# Minibinder variants against shikimate kinase

The target is shikimate kinase from Chlorobium phaeobacteroides.

Target sequence: MKHPSLIFLTGFSGSGKSTIGPLLANSLGYDFLDLDKEIERQADKPITRIFAEEGEDHFRERERAMLESIVGRKELVVSLGGGALQNNDCFSLIISSGTMVYLHSSPLILAKRMSHKTDRPLMKGENGERLSSEEIEKKILALLEHREPRYKTAQIMVETDTKRIGTTVEELTRKIERYVRRAEKNQNSHSQTKKQSRK

Starting binder sequence: SRFADRPVDNEEQGRELLAEIFDFLDELLDHLDPKYEDFVFDFIMEAEDKVANGEQDGIELVEISLIFMKNLAKELKRAGAGFEKAIAMLEQV

Structure prediction before any mutation:
């Protein structure tokens, strides 16, 4: 059964899912779950090592299994990994079990965020060179062309590029509460569809 | 071998080699299909996040990246035709 208050945050890596997710859950009065962190906890190893040792297919099976364990939950915000919707089994579970939210950031903004990170934590001090913001933007655009059709099936979409995090969380809270309220009303109106009309 | 024989005795050397490995993986993306392109890109992003957050260091991630590349080569060989260039690149590491 689909539960409108089971909320899946989707979007490309760097779109703010891990920052927005807990704040949004708190604003809604919901619980929060980061899917990748739960996979790490269950496997007792970091996701980087899961990718390296187990490969793509086994990681996607862990992803699917974790999602199966949470379908049927209510009043829960789940942050998904950036590639989770490309897993057909995960996509099917998500669209049949809850509400998707797409956190949209343009490739330009995502590239700028990634360039800053790679320059500081992973660059050599004096002469290391990372990909330019333009080069990263091209790679993000190519990946988005593949991923975005599924992101765009989300019932709720917000733009994150020009907004403070607090503003984004407030907007999402209002949209989600309205959506859930409407969805519950439709479920409850199946046998009593009478309208009251007054002037 | 390009990366496997490099000494990594401290975090500075680990981060220097990790950056070179990520540049190599970035180049590799051009020779993959969307499934593996997504997988490799997500590995890079997760590894960068783990370093940025202090959860893993450069020494550990060099080891993990070498394992990743070795197993990716095996997986691409099993996946079949279309990955010859990517496999050749990976066999240099």
């Amino acid at each position: 059964m689909k539960h409108p208050s089971l909320i899946f945050l989707t979007g490309f890596s760097g779109s703010g899912k891990s920052t927005i997710g807990p704040l949004l859950a708190n604003s809604l009065g919901y619980d929060f779950l980061d899917l990748d962190k739960e996979i790490e906890r269950q496997a007792d190893k970091p996701i980087t090592r899961i990718f390296a040792e187990e490969g793509e297919d086994h990681f996607r099976e862990r992803e699917r299994a974790m999602l199966e364990s949470i379908v049927g939950r209510k009043e829960l915000v789940v942050s998904l990994g950036g590639g989770a919707l490309q897993n057909n089994d995960c996509f099917s579970l998500i669209i049949s079990s809850g509400t998707m939210v797409y956190l949209h950031s343009s490739p330009l903004i995502l590239a700028k965020r990634m360039s800053h990170k790679t320059d500081r934590p992973l660059m050599k001090g004096e002469n290391g060179e990372r990909l330019s913001s333009e080069e990263i933007e091209k790679k993000i655009l190519a990946l988005l062309e593949h991923r975005e059709p599924r992101y765009k099936t989300a019932q709720i979409m917000v733009e994150t590029d020009t907004k403070r995090i607090g503003t984004t969380v407030e907007e999402l809270t209002r949209k989600i509460e309205r959506y859930v309220r409407r969805a519950e009303k439709n479920q409850n109106s199946h046998s009593q569809t009478k309208k009251q009309s007054r002037k | 071998s390009r990366f496997a024989d490099r000494p990594v005795d401290n975090e500075e050397q680990g981060r220097e080699l990790l950056a070179e490995i990520f540049d190599f993986l970035d180049e590799l993306l051009d020779h993959l299909d969307p499934k593996y392109e997504d997988f490799v890109f997500d590995f890079i992003m997760e590894a960068e996040d783990k370093v940025a957050n202090g959860e893993q260091d450069g020494i550990e991630l060099v080891e993990i990246s070498l394992i990743f590349m070795k197993n990716l080569a095996k997986e691409l060989k099993r996946a079949g035709a279309g990955f010859e260039k990517a496999i050749a690149m990976l066999e240099q590491v």

All structures and effects on binding described here are computed, not measured.

Mutant 1. Asp38Glu and Asp42His replace two aspartates in binder helix 2 that form salt bridges with target Arg147. The mutant is predicted to bind more weakly than the starting binder, which remains the baseline. Glu38 keeps its bridge, while His42 instead hydrogen-bonds to target Asp36 and the Gly82 backbone. Losing one acidic partner for the arginine is a plausible cost, though the substitutions are not tested separately.

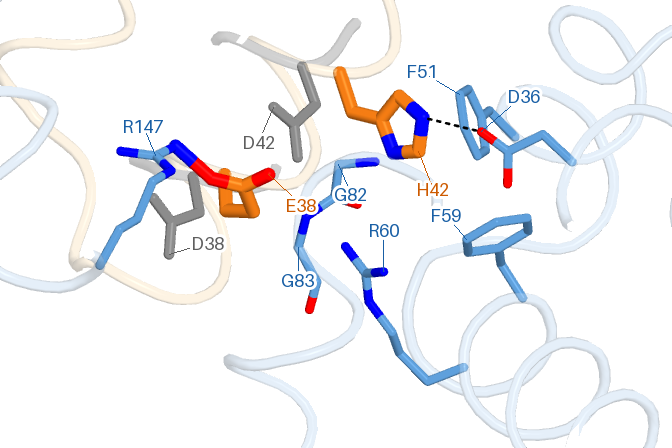
Asp42His and Asp38Glu near target Asp36, Phe51, Gly82 and Arg147, with old side chains gray, new ones orange and target residues blue. Throughout, dashed lines are the polar contacts of just the one model drawn; the description keeps to bonds found in a majority of the models.

Mutant 2. Glu20Gln, Asp23His, Lys50Asn and Val51Phe span helices 1 and 2. Asp23 pairs with target Arg130 and Lys50 with target Glu40; the other two make no consistent contact. Predicted affinity is about the same. Both salt bridges disappear, but His23 rests against target Gly125 and Glu126, and the new phenylalanine against target Asp119 and Pro121, which may compensate.

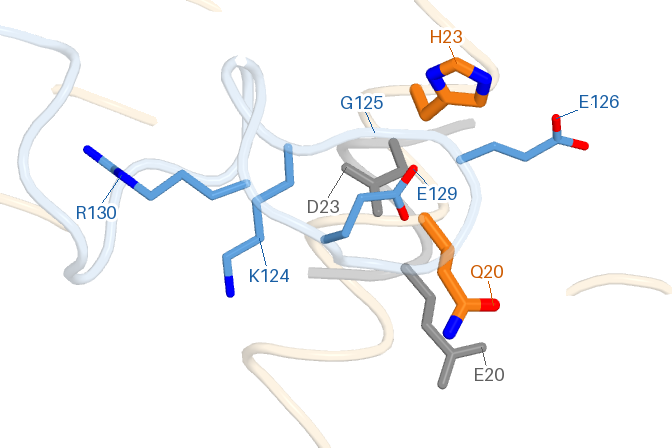
Asp23His and Glu20Gln near target Gly125, Glu126 and Arg130.

Mutant 3. Asn71Asp and Glu75His alter helix 3, where Asn71 hydrogen-bonds to the backbone of target Ala52 and Glu75 lies near the like-charged target Asp57. Predicted binding is essentially unchanged. Asp71 only grazes the target and His75 has no lasting contact, so the lost hydrogen bond and relieved repulsion may cancel, or both may matter little.

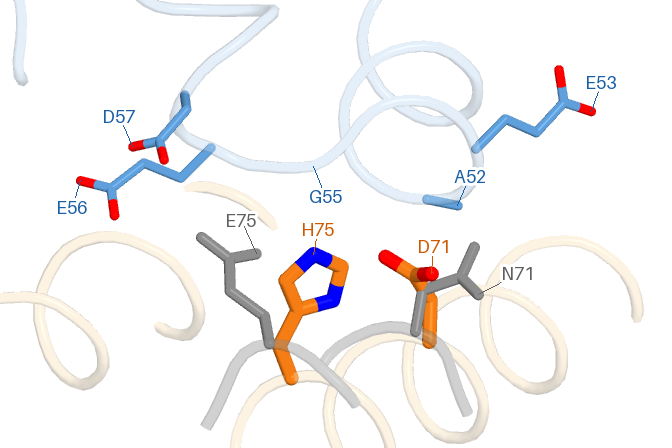
Asn71Asp and Glu75His near target Ala52, Gly55 and Asp57.

Mutant 4. Ile64Asn changes a helix 3 residue that packs against target Thr48 and Arg49. Predicted affinity is lower. Asn64 hardly reaches either, and binder Glu63 loses its salt bridge to target Arg49. The nonpolar parts of these target side chains probably suit isoleucine better than a polar amide.

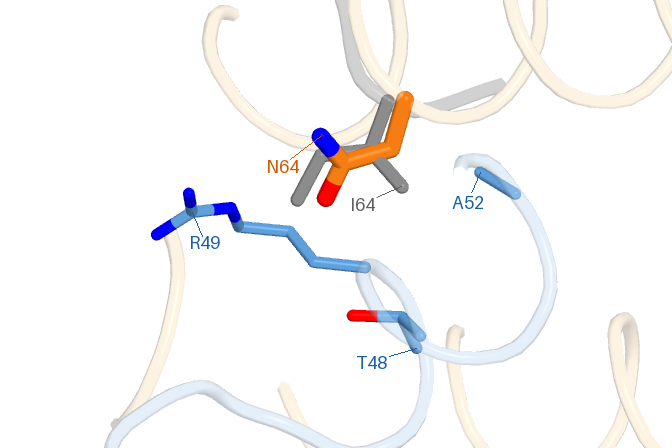
Ile64Asn beside target Thr48, Arg49 and Ala52.

Mutant 5. Phe22Leu in helix 1 replaces a ring that touches target Leu122, and Ile44Val in helix 2 shortens a residue with no regular target partner. The mutant is predicted to bind about as tightly as the baseline. Both new side chains brush target Arg120, while binder Glu20 now meets target Leu122. The ring appears dispensable in this setting.

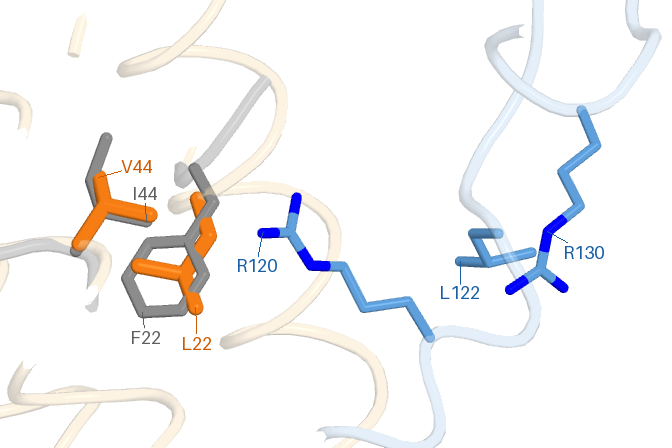
Phe22Leu and Ile44Val near target Arg120, Leu122 and Arg130.

Mutant 6. Phe68Val changes the helix 3 residue lying against target Phe51 and Ala52. This mutant is predicted to bind far more weakly. Val68 reaches only the alanine, and binder Glu46 also loses contact with target Phe51. The short, branched valine probably leaves a gap in this hydrophobic patch, and it is also less suited to a helix.

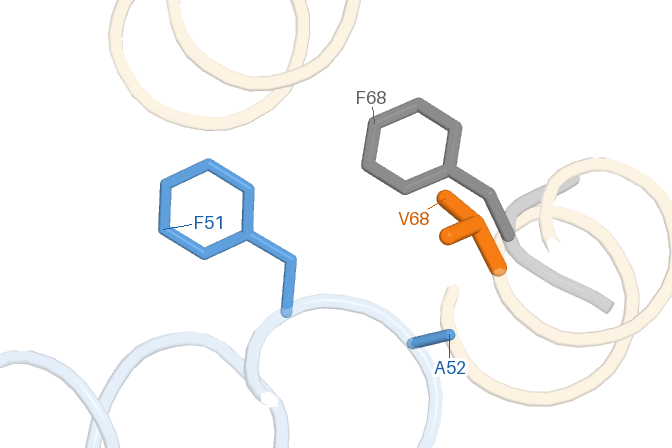
Phe68Val beside target Phe51 and Ala52.

Mutant 7. Glu37Ala and Glu46His remove two acids from helix 2. Glu37 touches target Leu143, while Glu46 lies against target Ile47 and Phe51, close to target Asp36. Predicted affinity is slightly higher, and this mutant becomes the baseline. Ala37 makes little contact, whereas His46 packs against all three of the glutamate's neighbors. Relief of repulsion from target Asp36 is a reasonable explanation, although neither substitution is isolated.

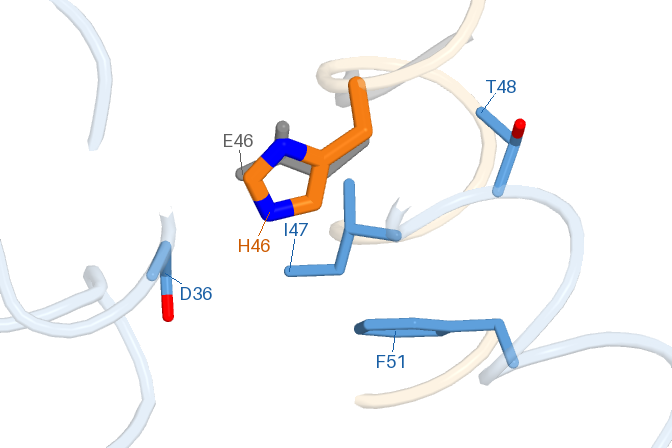
Glu46His among target Asp36, Ile47 and Phe51.

Mutant 8. Asp30Trp, Ala37Ile, Gln56Leu and Phe68Met are made together. Asp30 in helix 1 pairs with target Lys139, Ala37 grazes target Leu143, the loop residue Gln56 hydrogen-bonds to target Thr48, and Phe68 covers target Phe51 and Ala52. The combination is predicted to bind more weakly. Trp30 gains packing around target Gly125 and Glu126, and Ile37 adds little. The salt bridge, the hydrogen bond and position 68's contact with target Phe51 are all lost, and any of these could contribute.

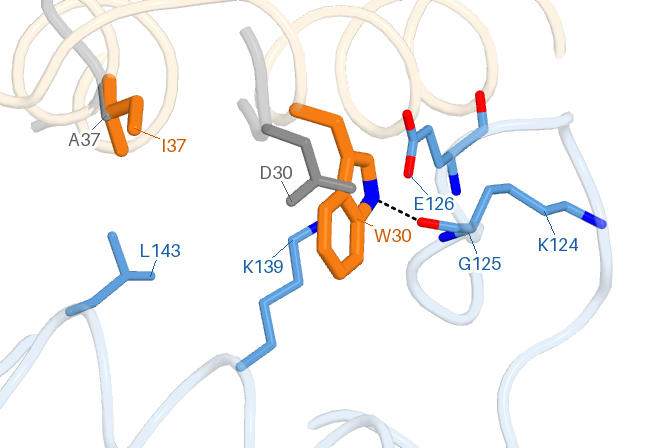
Asp30Trp and Ala37Ile near target Gly125, Glu126, Lys139 and Leu143.

Mutant 9. Ile67Trp enlarges a helix 3 residue that touches target Ala52. Predicted affinity stays level. Trp67 keeps that contact and extends to target Glu53, while salt bridges from binder Asp30 and Glu48 drop out elsewhere. The position seems to have room for bulk without rewarding it.

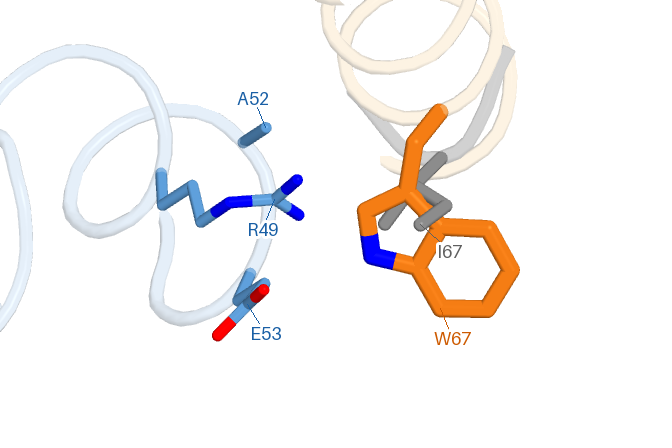
Ile67Trp beside target Arg49, Ala52 and Glu53.

Mutant 10. Met45Asp replaces a helix 2 residue resting on target Met114, and Phe68Tyr adds a hydroxyl to the ring against target Phe51 and Ala52. There is no appreciable change in predicted affinity. Asp45 hydrogen-bonds to target Ser13 and pairs with target Lys117, while Tyr68 retains only the alanine contact. The new polar interactions may offset lost packing, or tyrosine may preserve enough of the bulk that valine lacks.

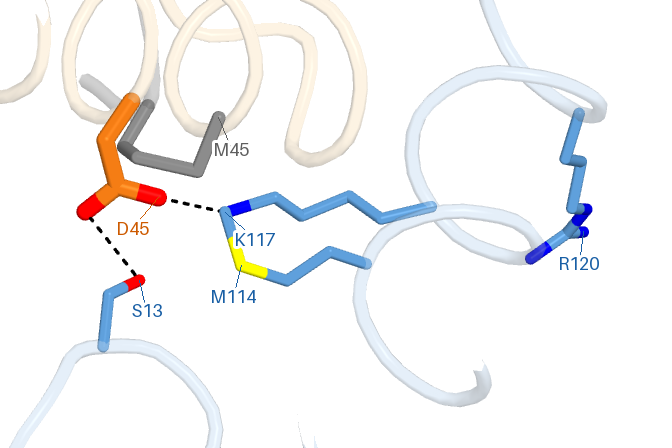
Met45Asp near target Ser13, Met114 and Lys117.

Mutant 11. Lys50Ala trims a helix 2 lysine that forms a salt bridge with target Glu40 but also sits near target Lys37. The mutant is predicted to bind much like the baseline. Ala50 makes no persistent contact, suggesting that the lysine's attraction and repulsion roughly balance.

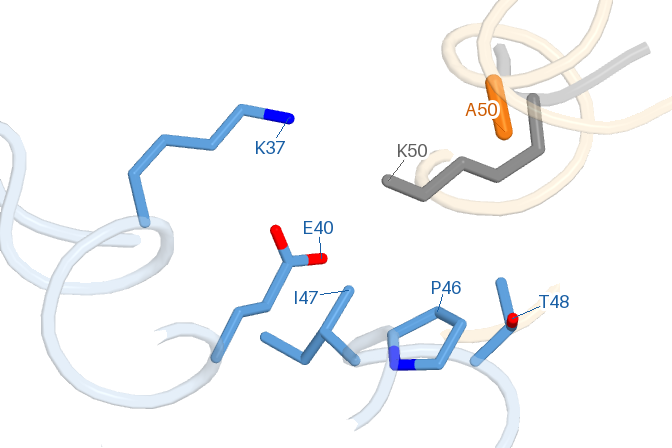
Lys50Ala near target Lys37 and Glu40.

Mutant 12. Phe41Tyr, Glu48Asp, Asp49Trp and Lys50Leu all fall in helix 2. Phe41 sits among target Phe12, Met114, Ile140 and Leu143, and the other three form salt bridges with target Arg120, Lys117 and Glu40, respectively. Predicted affinity is lower. Tyr41 keeps the same neighbors, but all three bridges go, and Trp49 and Leu50 only skim the surface. The lost charge pairs may be responsible, as may a hydroxyl placed in a nonpolar pocket.

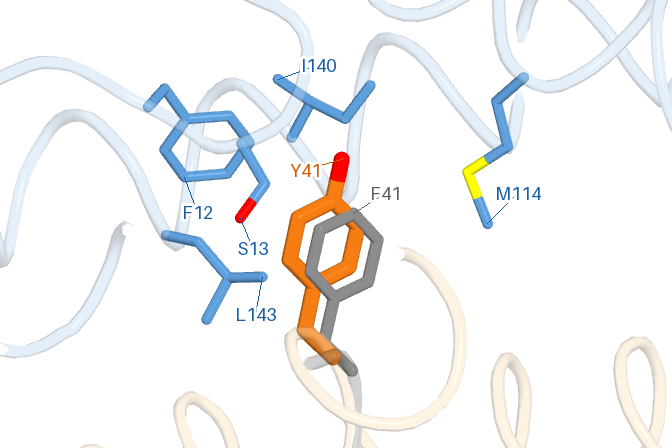
Phe41Tyr among target Phe12, Met114, Ile140 and Leu143.

Mutant 13. Ala37Leu lengthens a helix 2 side chain in marginal contact with target Leu143. The mutant is predicted to bind slightly more tightly and becomes the baseline. Leu37 now packs against that leucine, and binder Met45 gains a contact with target Ser13. Leucine's reach probably matters as well as its hydrophobicity, since isoleucine here scarcely touches the target in mutant 8.

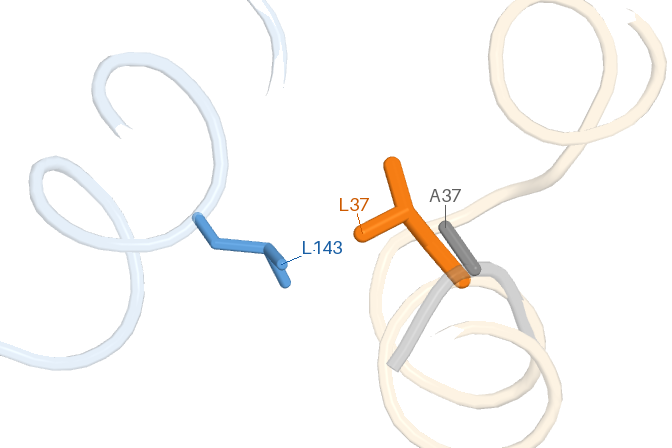
Ala37Leu beside target Leu143.

Mutant 14. Phe39Lys, Phe43Arg, Met45Val and Lys50Gln also alter helix 2. Both phenylalanines pack against target Phe51, Met45 touches target Ser13 and Met114, and Lys50 pairs with target Glu40. Predicted affinity is far lower. The binder cannot be placed reliably on the target, so its new contacts are unknown. Two positive charges in place of aromatic rings would be expected to disrupt the hydrophobic cluster, though the other substitutions may contribute.

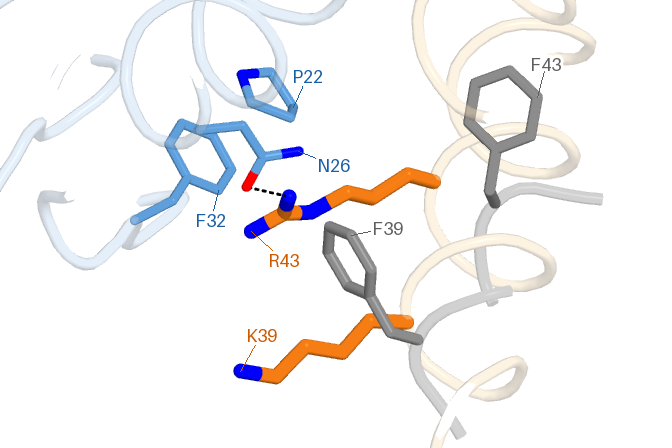
Phe43Arg and Phe39Lys, with the baseline binder overlaid on the mutant's pose and target Pro22, Asn26 and Phe32 drawn.

Mutant 15. Asp26Leu in helix 1 accompanies Tyr36Trp, Asp38Ser and Glu48Gln in helix 2. Asp26 and Glu48 both pair with target Arg120, Asp38 pairs with target Arg147, and Tyr36 brushes target Glu56. The mutant is predicted to bind more tightly, and all four substitutions enter the baseline. Leu26 nestles among target Met114, Leu131 and Ile136, Trp36 lies against target Glu56, and Ser38 hydrogen-bonds to target Arg147. Gln48 hydrogen-bonds to the backbone of target Met114. The added packing and hydrogen bonds apparently outweigh the lost salt bridges, but no single substitution can be credited.

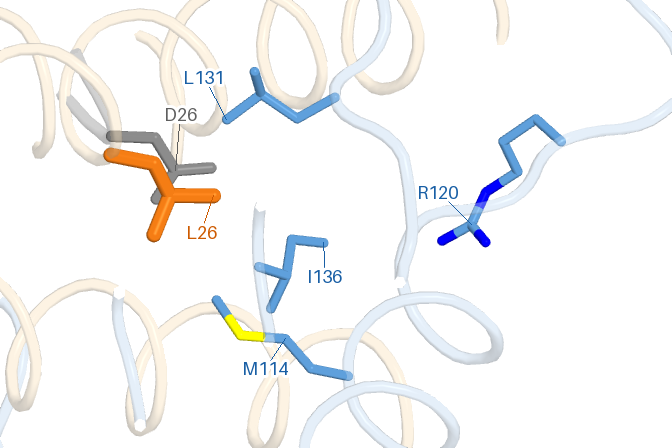
Asp26Leu near target Met114, Arg120, Leu131 and Ile136.

Mutant 16. Arg15Trp, Leu37Tyr, His46Leu and Phe68Leu span three helices. Arg15 lies near the like-charged target Arg120, Leu37 touches target Leu143, and His46 and Phe68 both contact target Phe51. Predicted affinity hardly moves, and the baseline stays. Trp15 packs along target Arg120 to Leu122, Tyr37 hydrogen-bonds to the backbone of target Lys139, and both new leucines still reach target Phe51. Binder Asp23 loses its contacts with target Leu131, so gains and losses may balance.

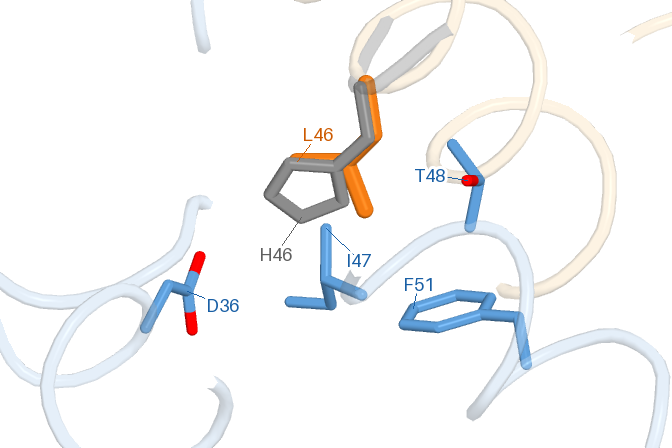
His46Leu among target Asp36, Ile47 and Phe51.

Mutant 17. Leu26Phe, Pro34Asp, His46Glu and Lys50Ala are combined. Leu26 contacts target Met114, Leu131 and Ile136, Pro34 in helix 2 touches target His146, His46 rests against target Asp36, and Lys50 pairs with target Glu40. The mutant is predicted to bind more weakly. Phe26 no longer touches target Met114, Asp34 hydrogen-bonds to target His146, and Glu46 puts a negative charge back beside target Asp36. Since Lys50Ala alone has little effect, that repulsion and a poorer fit at position 26 are likelier causes.

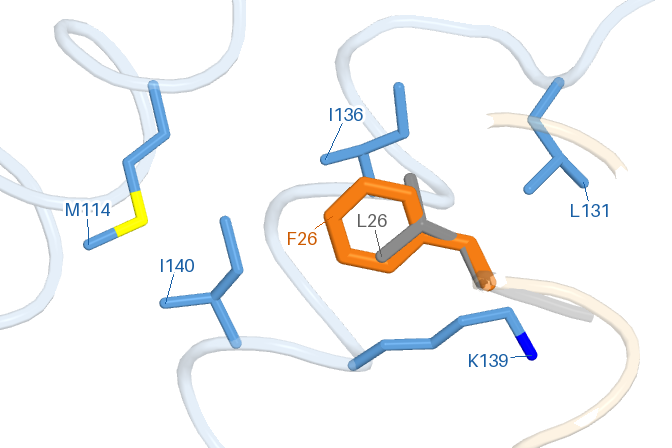
Leu26Phe near target Met114, Leu131, Ile136 and Lys139.

The best design overall is mutant 15, which is predicted to bind far more tightly than the starting binder. It differs from the start by Asp26Leu, Tyr36Trp, Glu37Leu, Asp38Ser, Glu46His and Glu48Gln.

Final binder sequence: SRFADRPVDNEEQGRELLAEIFDFLLELLDHLDPKWLSFVFDFIMHAQDKVANGEQDGIELVEISLIFMKNLAKELKRAGAGFEKAIAMLEQV

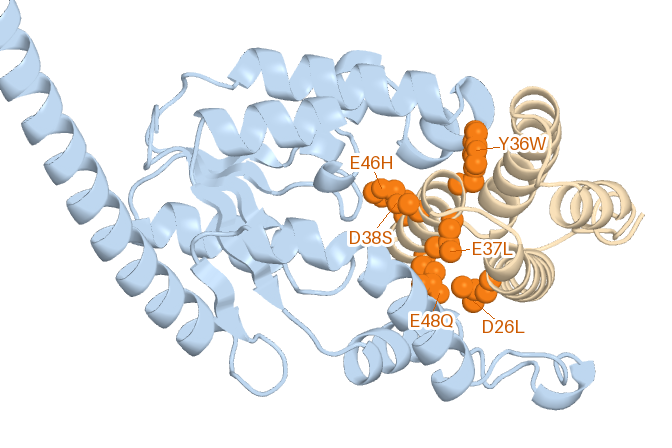
The final complex, with the target pale blue, the binder pale orange and side chains that differ from the start shown as orange spheres.

Against this target, the predictions favor large hydrophobic side chains around target Thr48, Phe51 and Ala52, supplied by binder Phe39, Phe43, Ile64 and Phe68. Leucine and tyrosine are tolerated at position 68 in the combinations tried. A second nonpolar surface, including target Met114, Leu131, Ile136 and Leu143, is covered by binder Leu26, Leu37 and Phe41. Around these patches, the favored design keeps an acid at position 42 for target Arg147 and another at 49 for target Lys117, with neutral hydrogen-bonding residues at 38 and 48. Binder positions 50 and 67 appear permissive.

The predictions most clearly disfavor a small side chain such as valine at binder position 68 and a polar one such as asparagine at 64. With less certainty, because the evidence comes from combined substitutions, they also argue against positive charges at 39 and 43, an acid at 46 beside target Asp36, and giving up salt bridges without gaining packing or hydrogen bonds in return.